The binder covers a largely helical surface on the resolvase/invertase-type recombinase catalytic domain-containing protein from Rhodobacterales, where hydrophobic side chains lie among charged residues and neighbouring loops.

Target sequence: MIAALYLRSAVSDDDAIAEQRRLCTDYAEARGWRILDVIVDNGVGGIGVARGLTVLRDRIANGDAQAIIATDLARISRDPCHAHAFARFCRQHGADLCIVEHPIGLDTLLDLTDSVADYDKLYAERKNRL

The starting design is a 75-residue minibinder that meets this surface mainly through its first two helices.

Starting sequence: SNREKAREFLYLLVQFGRHLSYEFLAFVMDKHRDIFGPASKNPELVKKIFDIIRSDDGSSPDEKVDRALKIIEAQ

The two are predicted to dock like this:
């Protein structure tokens, strides 16, 4: 298994990044996984598309990384729409998402965030009738 | 178990924090009413869970999940 680590702090904080790196590295090493890349967005908020997430998506799309490791979902996104799009992207490319803090896999994330598409469709239909 | 599924969903919802809309939470809880039980049909309880998720009182994610889960299980 070849993994990429994704580390993010909303406020520039070298200690927070170092702790995330330690936790994600320990997660990969406990499994015998190779770490291809450590991608860092230090001082970058959790809404919208961060530059490191673009790099991460490239690693996934090219087949260079088969697992993405983050300490928690909020590192990747606090936005349900973006979390859904990211989870779908991982699934489409056969990549796995690994959350260090909780053994919650890609299937559970998709089960929850698939509701985003259903909710948006229902809201759009109601709005069009007005 | 439904309890463990509820815990997993609540953990993920807490990660969204203040970016979670009430309407999205209500929709999710209704869609997954087999997991969330009678609380999914009670707007006052949905509002309580919504307020826990978006609170900024220093609680950890696990503490928030535990409080929300108690509301669900009390039904």
């Amino acid at each position: 298994m070849i993994a990429a680590l994704y580390l993010r702090s909303a406020v520039s904080d070298d200690d927070a990044i170092a702790e995330q790196r330690r936790l994600c590295t320990d997660y990969a090493e406990a499994r015998g996984w190779r770490i291809l890349d450590v991608i860092v967005d230090n001082g970058v908020g959790g809404i919208g598309v961060a530059r490191g997430l673009t790099v991460l998506r490239d690693r996934i799309a090219n087949g260079d990384a088969q697992a993405i490791i983050a300490t928690d979902l909020a590192r990747i996104s606090r936005d349900p729409c973006h979390a859904h799009a990211f989870a779908r992207f991982c699934r489409q490319h056969g990549a796995d998402l690994c959350i260090v803090e909780h053994p919650i896999g890609l299937d559970t994330l998709l089960d929850l965030t698939d509701s985003v598409a259903d909710y948006d469709k229902l809201y759009a239909e109601r709005k069009n009738r007005l | 178990s439904n309890r463990e599924k509820a815990r997993e969903f609540l953990y993920l919802l807490v990660q969204f924090g203040r970016h979670l809309s009430y309407e999205f939470l209500a929709f999710v809880m209704d869609k997954h009413r087999d997991i969330f039980g009678p609380a999914s049909k009670n707007p006052e309880l949905v509002k309580k869970i919504f307020d826990i998720i978006r609170s900024d009182d220093g609680s950890s994610p696990d503490e928030k999940v535990d409080r929300a889960l108690k509301i669900i299980e009390a039904q």

Each variant makes one or more swaps in the working design, the best binder so far. All structures and changes in binding described here are predictions, not measurements.

## Y11D, L12K and F24Y

Q: Binder Tyr11 touches target Glu101, His102 and Ile104, Leu12 lies against target Leu109 and Leu112, and Phe24 meets target Pro80 and Tyr119. Does the Y11D, L12K, F24Y variant show enhanced affinity?

A: No, predicted affinity is greatly diminished, and the starting design stays. No reliable binding arrangement emerges. Placing two charges near hydrophobic residues is a plausible cause, though the swaps cannot be judged separately.

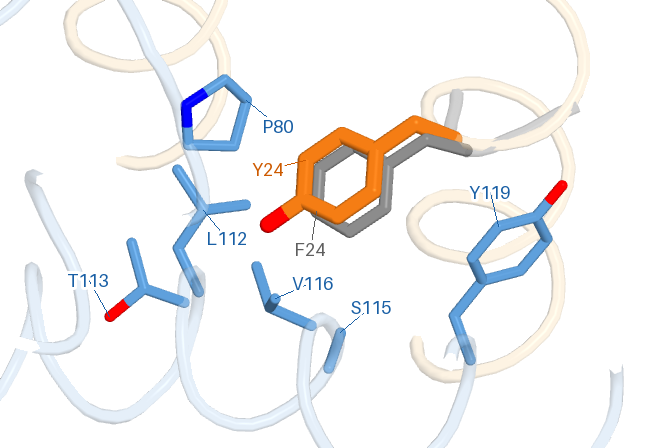
F24Y overlaid on the earlier pose near target Pro80, Val116 and Tyr119, with the old side chain gray, the new one orange and target residues blue. Here and below, any dashes link polar atoms that lie close in one sampled model; the text goes by what most predictions agree on, which may be fewer bonds.

## L12I, Q15F and H19D

Q: On binder helix 1, Leu12 touches target Leu109 and Leu112, Gln15 hydrogen-bonds to the backbone of target Ala74, and His19 meets target Ile47 and Arg78. Do L12I, Q15F and H19D push affinity up or down?

A: Sharply down in the prediction, so all three are dropped. The modelled complex is too uncertain for contacts to explain why.

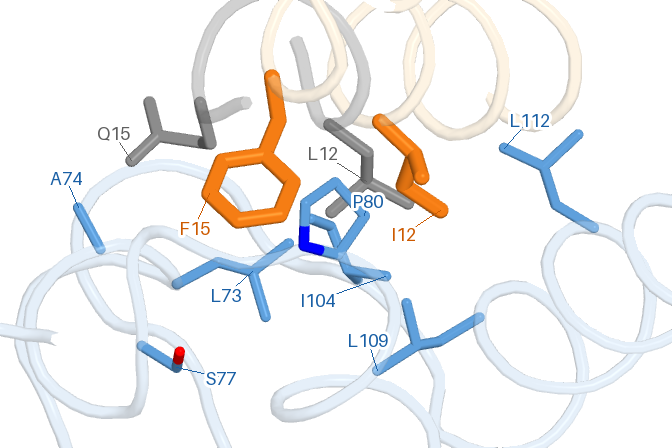
L12I and Q15F with target Leu73, Ala74, Leu109 and Leu112.

## F24L

Q: Phe24, on binder helix 2, rests against target Pro80, Ser115, Val116 and Tyr119. Is F24L an improvement for binding?

A: Yes, a large predicted improvement, and this becomes the working design. Leu24 keeps those partners except Ser115, which gains a hydrogen bond from binder His32. Removing the rigid ring may let the helix settle more comfortably.

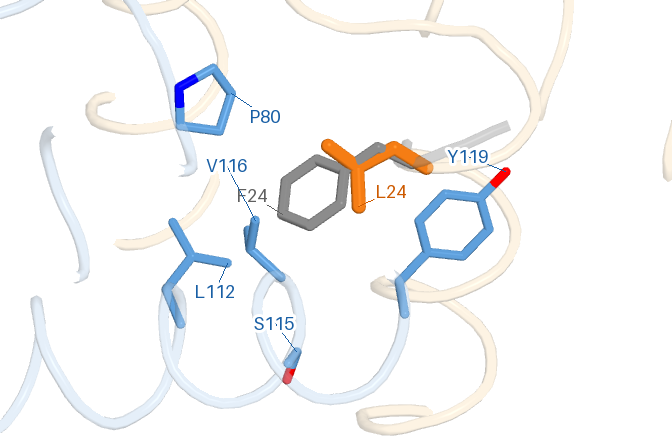
F24L among target Pro80, Ser115, Val116 and Tyr119.

## L12I

Q: Binder Leu12 nestles among target Ile104, Thr108, Leu109 and Leu112. How would you characterise the effect of L12I?

A: Neutral: predicted binding is essentially unaltered, and leucine stays. Ile12 holds the same partners and adds target Leu73, which binder Phe16 lets go. The hydrophobic contact seems merely redistributed.

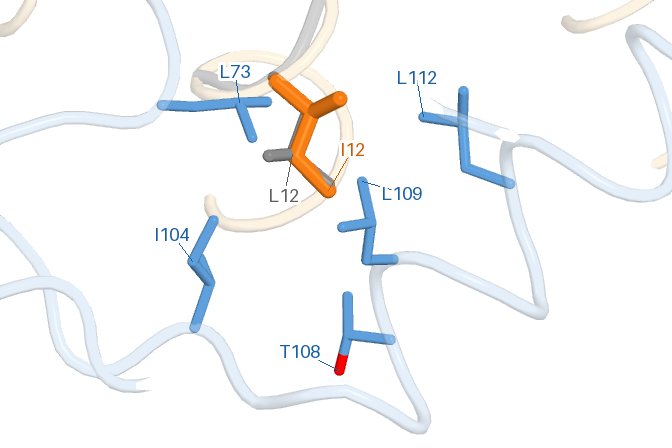
L12I beside target Leu73, Ile104, Leu109 and Leu112.

## R7F, Q15V and D62E

Q: Binder Arg7 and Asp62 graze target His102, while Gln15 touches target Leu73 and hydrogen-bonds to Ala74 and Arg78. What happens to binding with R7F, Q15V and D62E?

A: Computed binding stays put, and none is adopted. Phe7 remains peripheral, and Glu62 makes no lasting contact. Val15 trades the hydrogen bond to target Ala74 for nonpolar contact, keeping its backbone bond to Arg78. Small gains and losses may cancel.

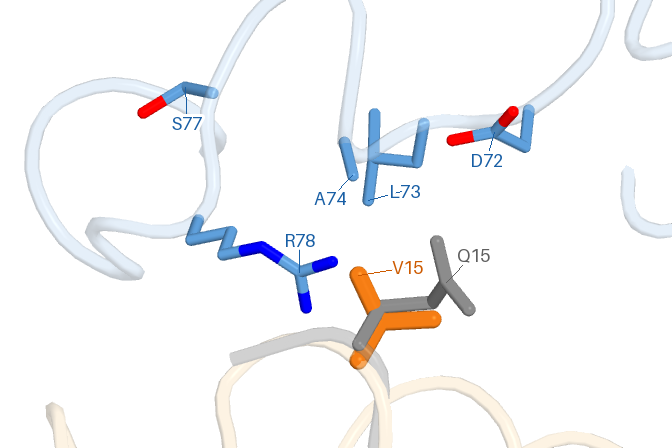
Q15V near target Leu73, Ala74 and Arg78.

## Q15M, E23D and F27L

Q: Binder Gln15 sits by target Leu73 and Ala74, Glu23 touches target Tyr119, and Phe27 spans target Asp118, Tyr119 and Leu122. What is your call on Q15M, E23D and F27L: keep, cut or indifferent?

A: Cut; modelled binding worsens greatly. Met15 retains only its backbone bond to target Arg78. Asp23 and Leu27 still reach target Tyr119, but Leu27 exchanges target Asp118 and Leu122 for Ser115. Thinner packing on both helices probably contributes.

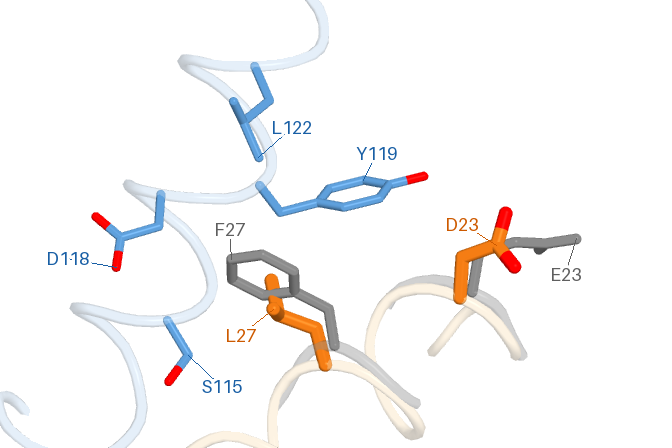
F27L and E23D with target Ser115, Asp118, Tyr119 and Leu122.

## K5F, L12A and K31S

Q: Binder Lys5 hydrogen-bonds to target Thr108, Leu12 contacts the nearby hydrophobic patch, and Lys31 forms a salt bridge with target Asp118. Do K5F, L12A and K31S enhance affinity?

A: No, predicted affinity is comparable, and the working design stands. All three new residues only brush the target. Fresh contacts may compensate, including a hydrogen bond from binder Glu8 to the backbone of target Gly105.

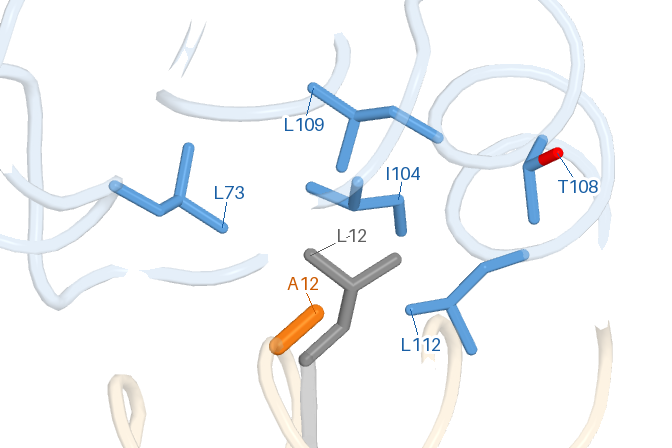
L12A facing target Leu73, Ile104 and Leu112.

## L24K

Q: Binder Leu24 touches target Pro80, Val116 and Tyr119. In your opinion, does L24K push affinity up or down?

A: Neither direction, the prediction suggests, so leucine remains. Lys24 loses target Pro80, keeps Val116 and Tyr119, and forms a salt bridge with Asp120. Lysine's carbon chain can apparently stand in for leucine while its charged tip finds a partner.

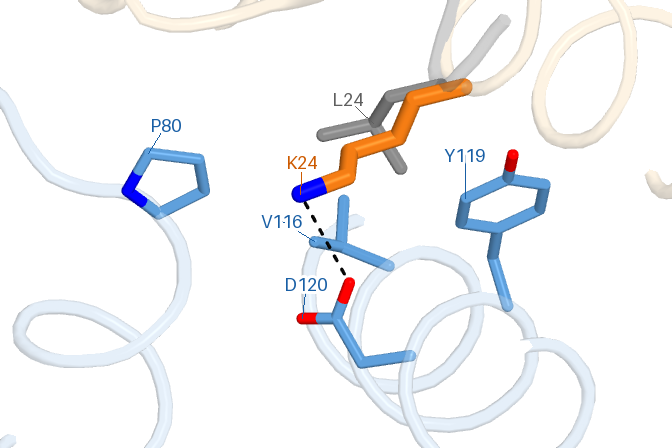
L24K with target Pro80, Val116, Tyr119 and Asp120.

## L12Q, H19F and K31R

Q: Binder Leu12 lies on the patch around target Leu109, His19 leans on target Arg78, and Lys31 pairs with target Asp118. Is the L12Q, H19F, K31R variant an improvement?

A: No, it is a large predicted step backward and is discarded. Arg31 preserves the salt bridge and Phe19 adds target Ile47, but Gln12 loses target Thr108 and Leu109. Binder Lys5 and Glu8 also lose their hydrogen bonds to that threonine. Since alanine is tolerated at position 12 in another variant, glutamine's polarity is a likelier culprit than lost packing, though it is not tested alone.

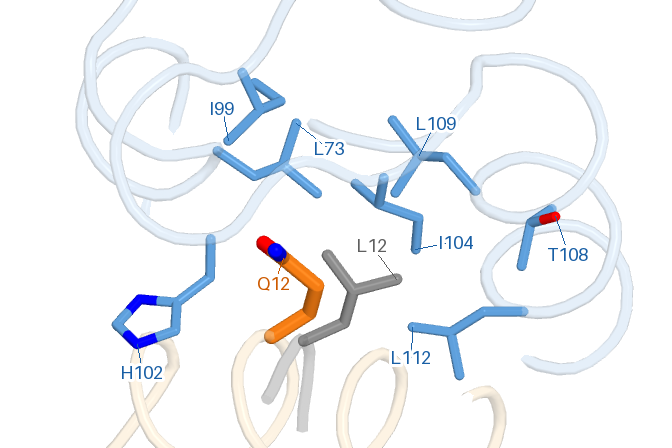
L12Q among target Ile104, Thr108, Leu109 and Leu112.

## L13F

Q: Binder Leu13 touches only target Leu112. How would you characterise the effect of L13F?

A: Neutral: computed binding hardly moves, and the swap is left behind. Phe13 meets the same target leucine while contacts elsewhere shuffle, so the larger ring seems to find nothing more to cover.

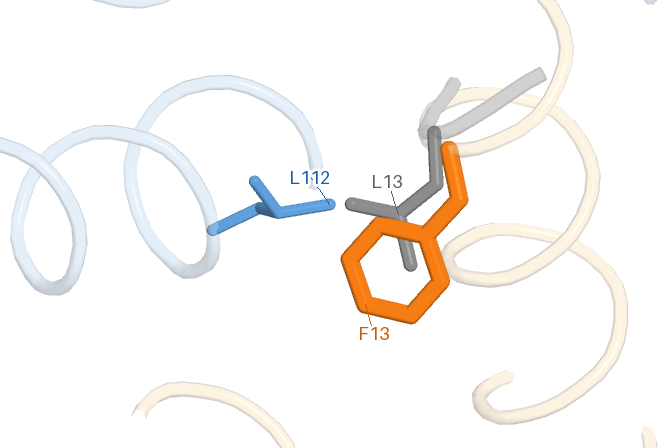
L13F next to target Leu112.

## E23I

Q: Glu23, on binder helix 2, lies against target Tyr119. If E23I is introduced, what happens to binding?

A: Predicted binding decreases, so glutamate stays. Ile23 still touches that tyrosine, and the contacts do not explain the loss. One possibility is that isoleucine, which branches close to the backbone, suits this helical position less well.

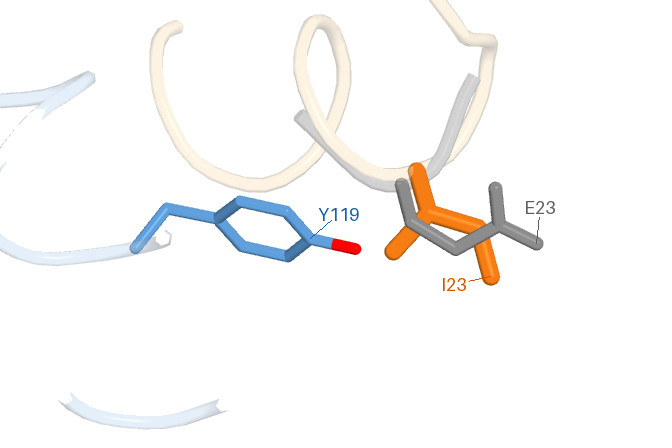
E23I beside target Tyr119.

## F16H

Q: Binder Phe16 sits among target Leu73, Arg78, Asp79, Pro80 and Ala83. What is your call on F16H: keep, cut or indifferent?

A: Cut; binding is predicted to worsen greatly. His16 holds only target Pro80, and binder Lys5, Leu12 and Leu13 lose contacts too. The smaller, more polar ring probably fills this hollow poorly, unsettling the rest of helix 1.

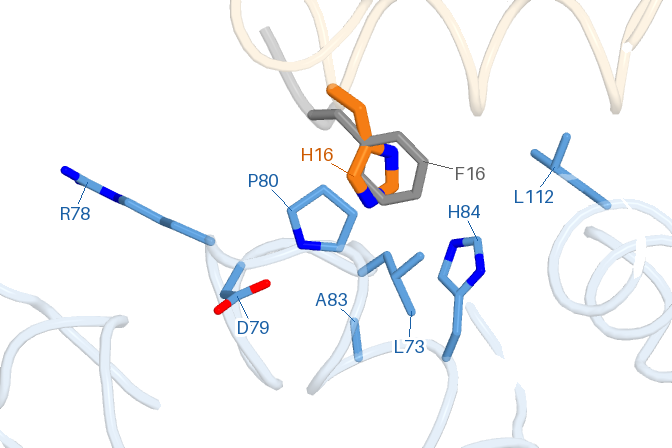
F16H with target Leu73, Arg78, Asp79, Pro80 and Ala83.

## F9M, Q15V and P61D

Q: Binder Phe9 touches target Thr108, Asp111 and Leu112, Gln15 meets target Leu73, Ala74 and Arg78, and Pro61 on binder helix 4 has no regular partner. Do F9M, Q15V and P61D enhance affinity?

A: Yes, predicted affinity is enhanced, and all three enter the working design. Asp61 forms a salt bridge with target Arg78, Val15 fits against target Leu73, Ala74 and Arg78, and Met9 keeps target Thr108 and Leu112. Binder Tyr11 gains a hydrogen bond to the backbone of target Leu73. The new charge pair is an appealing explanation, but no swap can be credited alone.

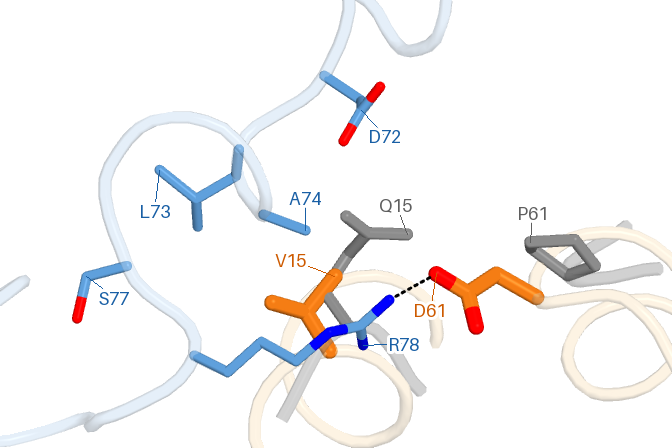
Q15V and P61D near target Leu73, Ala74 and Arg78.

## V14D, L24V and F27V

Q: Binder Val14 skims target Arg78, while Leu24 and Phe27 together cover target Val116, Asp118, Tyr119 and Leu122. Do V14D, L24V and F27V push affinity up or down?

A: Far down, by the computation, and the variant is dropped. Asp14 finds no stable partner. Of that target patch, the two new valines keep only Tyr119, although Val24 also reaches target Tyr123. Binder Val15 loses its hold on target Arg78. Shorter side chains on helix 2 may shift the whole binder.

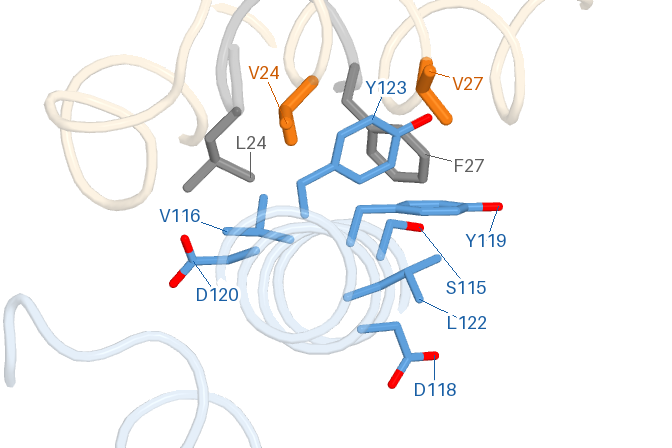
F27V and L24V with target Val116, Tyr119, Leu122 and Tyr123.

## L12M, F16R and F27V

Q: Binder Leu12 touches target Leu109 and Leu112, Phe16 occupies the hollow by target Pro80, and Phe27 covers target Tyr119 and Leu122. Is the L12M, F16R, F27V variant an improvement?

A: No, it is a large predicted step backward, and the working design stays. No dependable complex is modelled. Arginine in a largely hydrophobic site near target Arg78 is a reasonable suspect, consistent with F16H, but the other swaps may contribute.

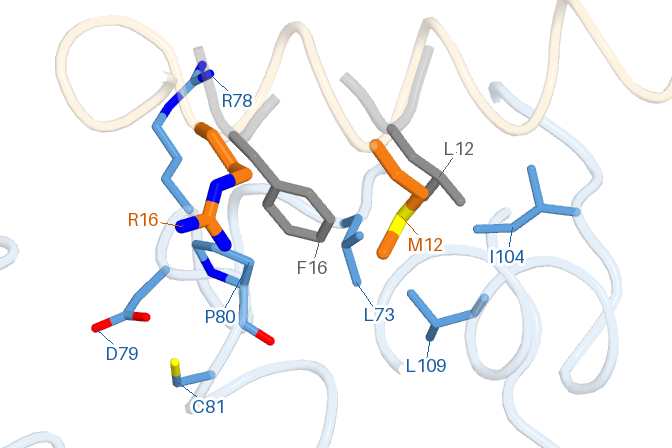
F16R and L12M overlaid on the earlier pose near target Leu73, Arg78, Pro80 and Leu109.

## E23F

Q: Binder Glu23 now only grazes target Tyr119. How would you characterise the effect of E23F?

A: Neutral: predicted binding is about the same, and glutamate is retained. Phe23 makes equally faint contact, so having a tyrosine nearby seems insufficient for useful ring stacking.

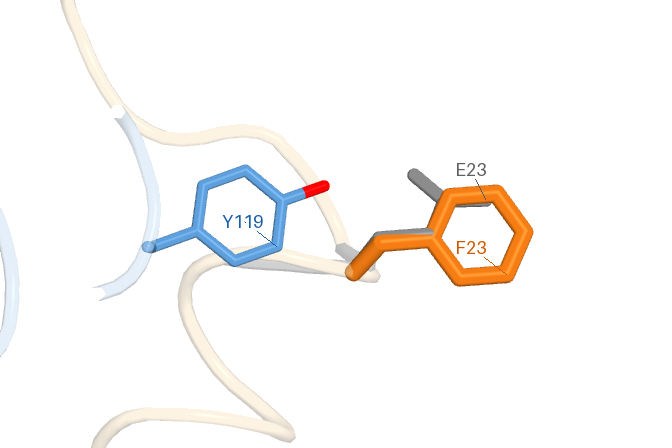
E23F beside target Tyr119.

## The resulting design

The best design overall carries F9M, Q15V, F24L and P61D. It is predicted to bind far better than the start, with a confidently modelled interface.

Final sequence: SNREKAREMLYLLVVFGRHLSYELLAFVMDKHRDIFGPASKNPELVKKIFDIIRSDDGSSDDEKVDRALKIIEAQ

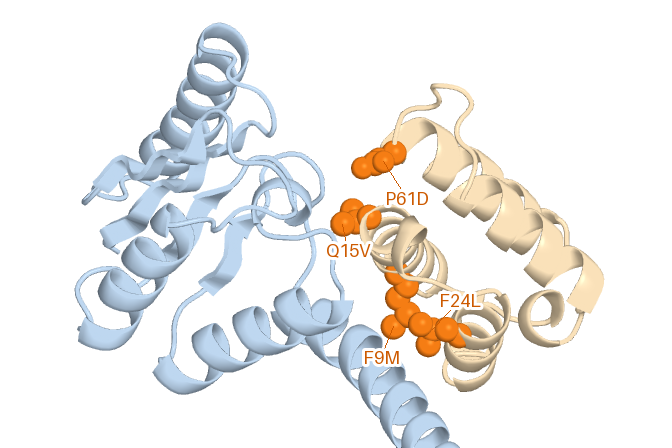
The whole final complex, with the target pale blue, the binder pale orange and side chains that differ from the start as orange spheres.

On binder helix 1, the predictions favour phenylalanine at position 16, reaching target Leu73, Pro80 and Leu112. Position 12 seems to prefer a nonpolar side chain, with some freedom in size. Met9 and Val15 are favoured as a set with Asp61 on helix 4, which offers target Arg78 an opposite charge.

On helix 2, the predictions favour leucine or lysine over phenylalanine at position 24, against target Val116 and Tyr119. Binder Phe27 looks worth preserving, although its replacements are only tried alongside other swaps. Adding a ring at position 13 or 23 brings no expected gain. The choices to avoid are histidine at 16 and isoleucine at 23 and, less certainly, arginine at 16, polar or charged residues at 12, and smaller side chains at 27.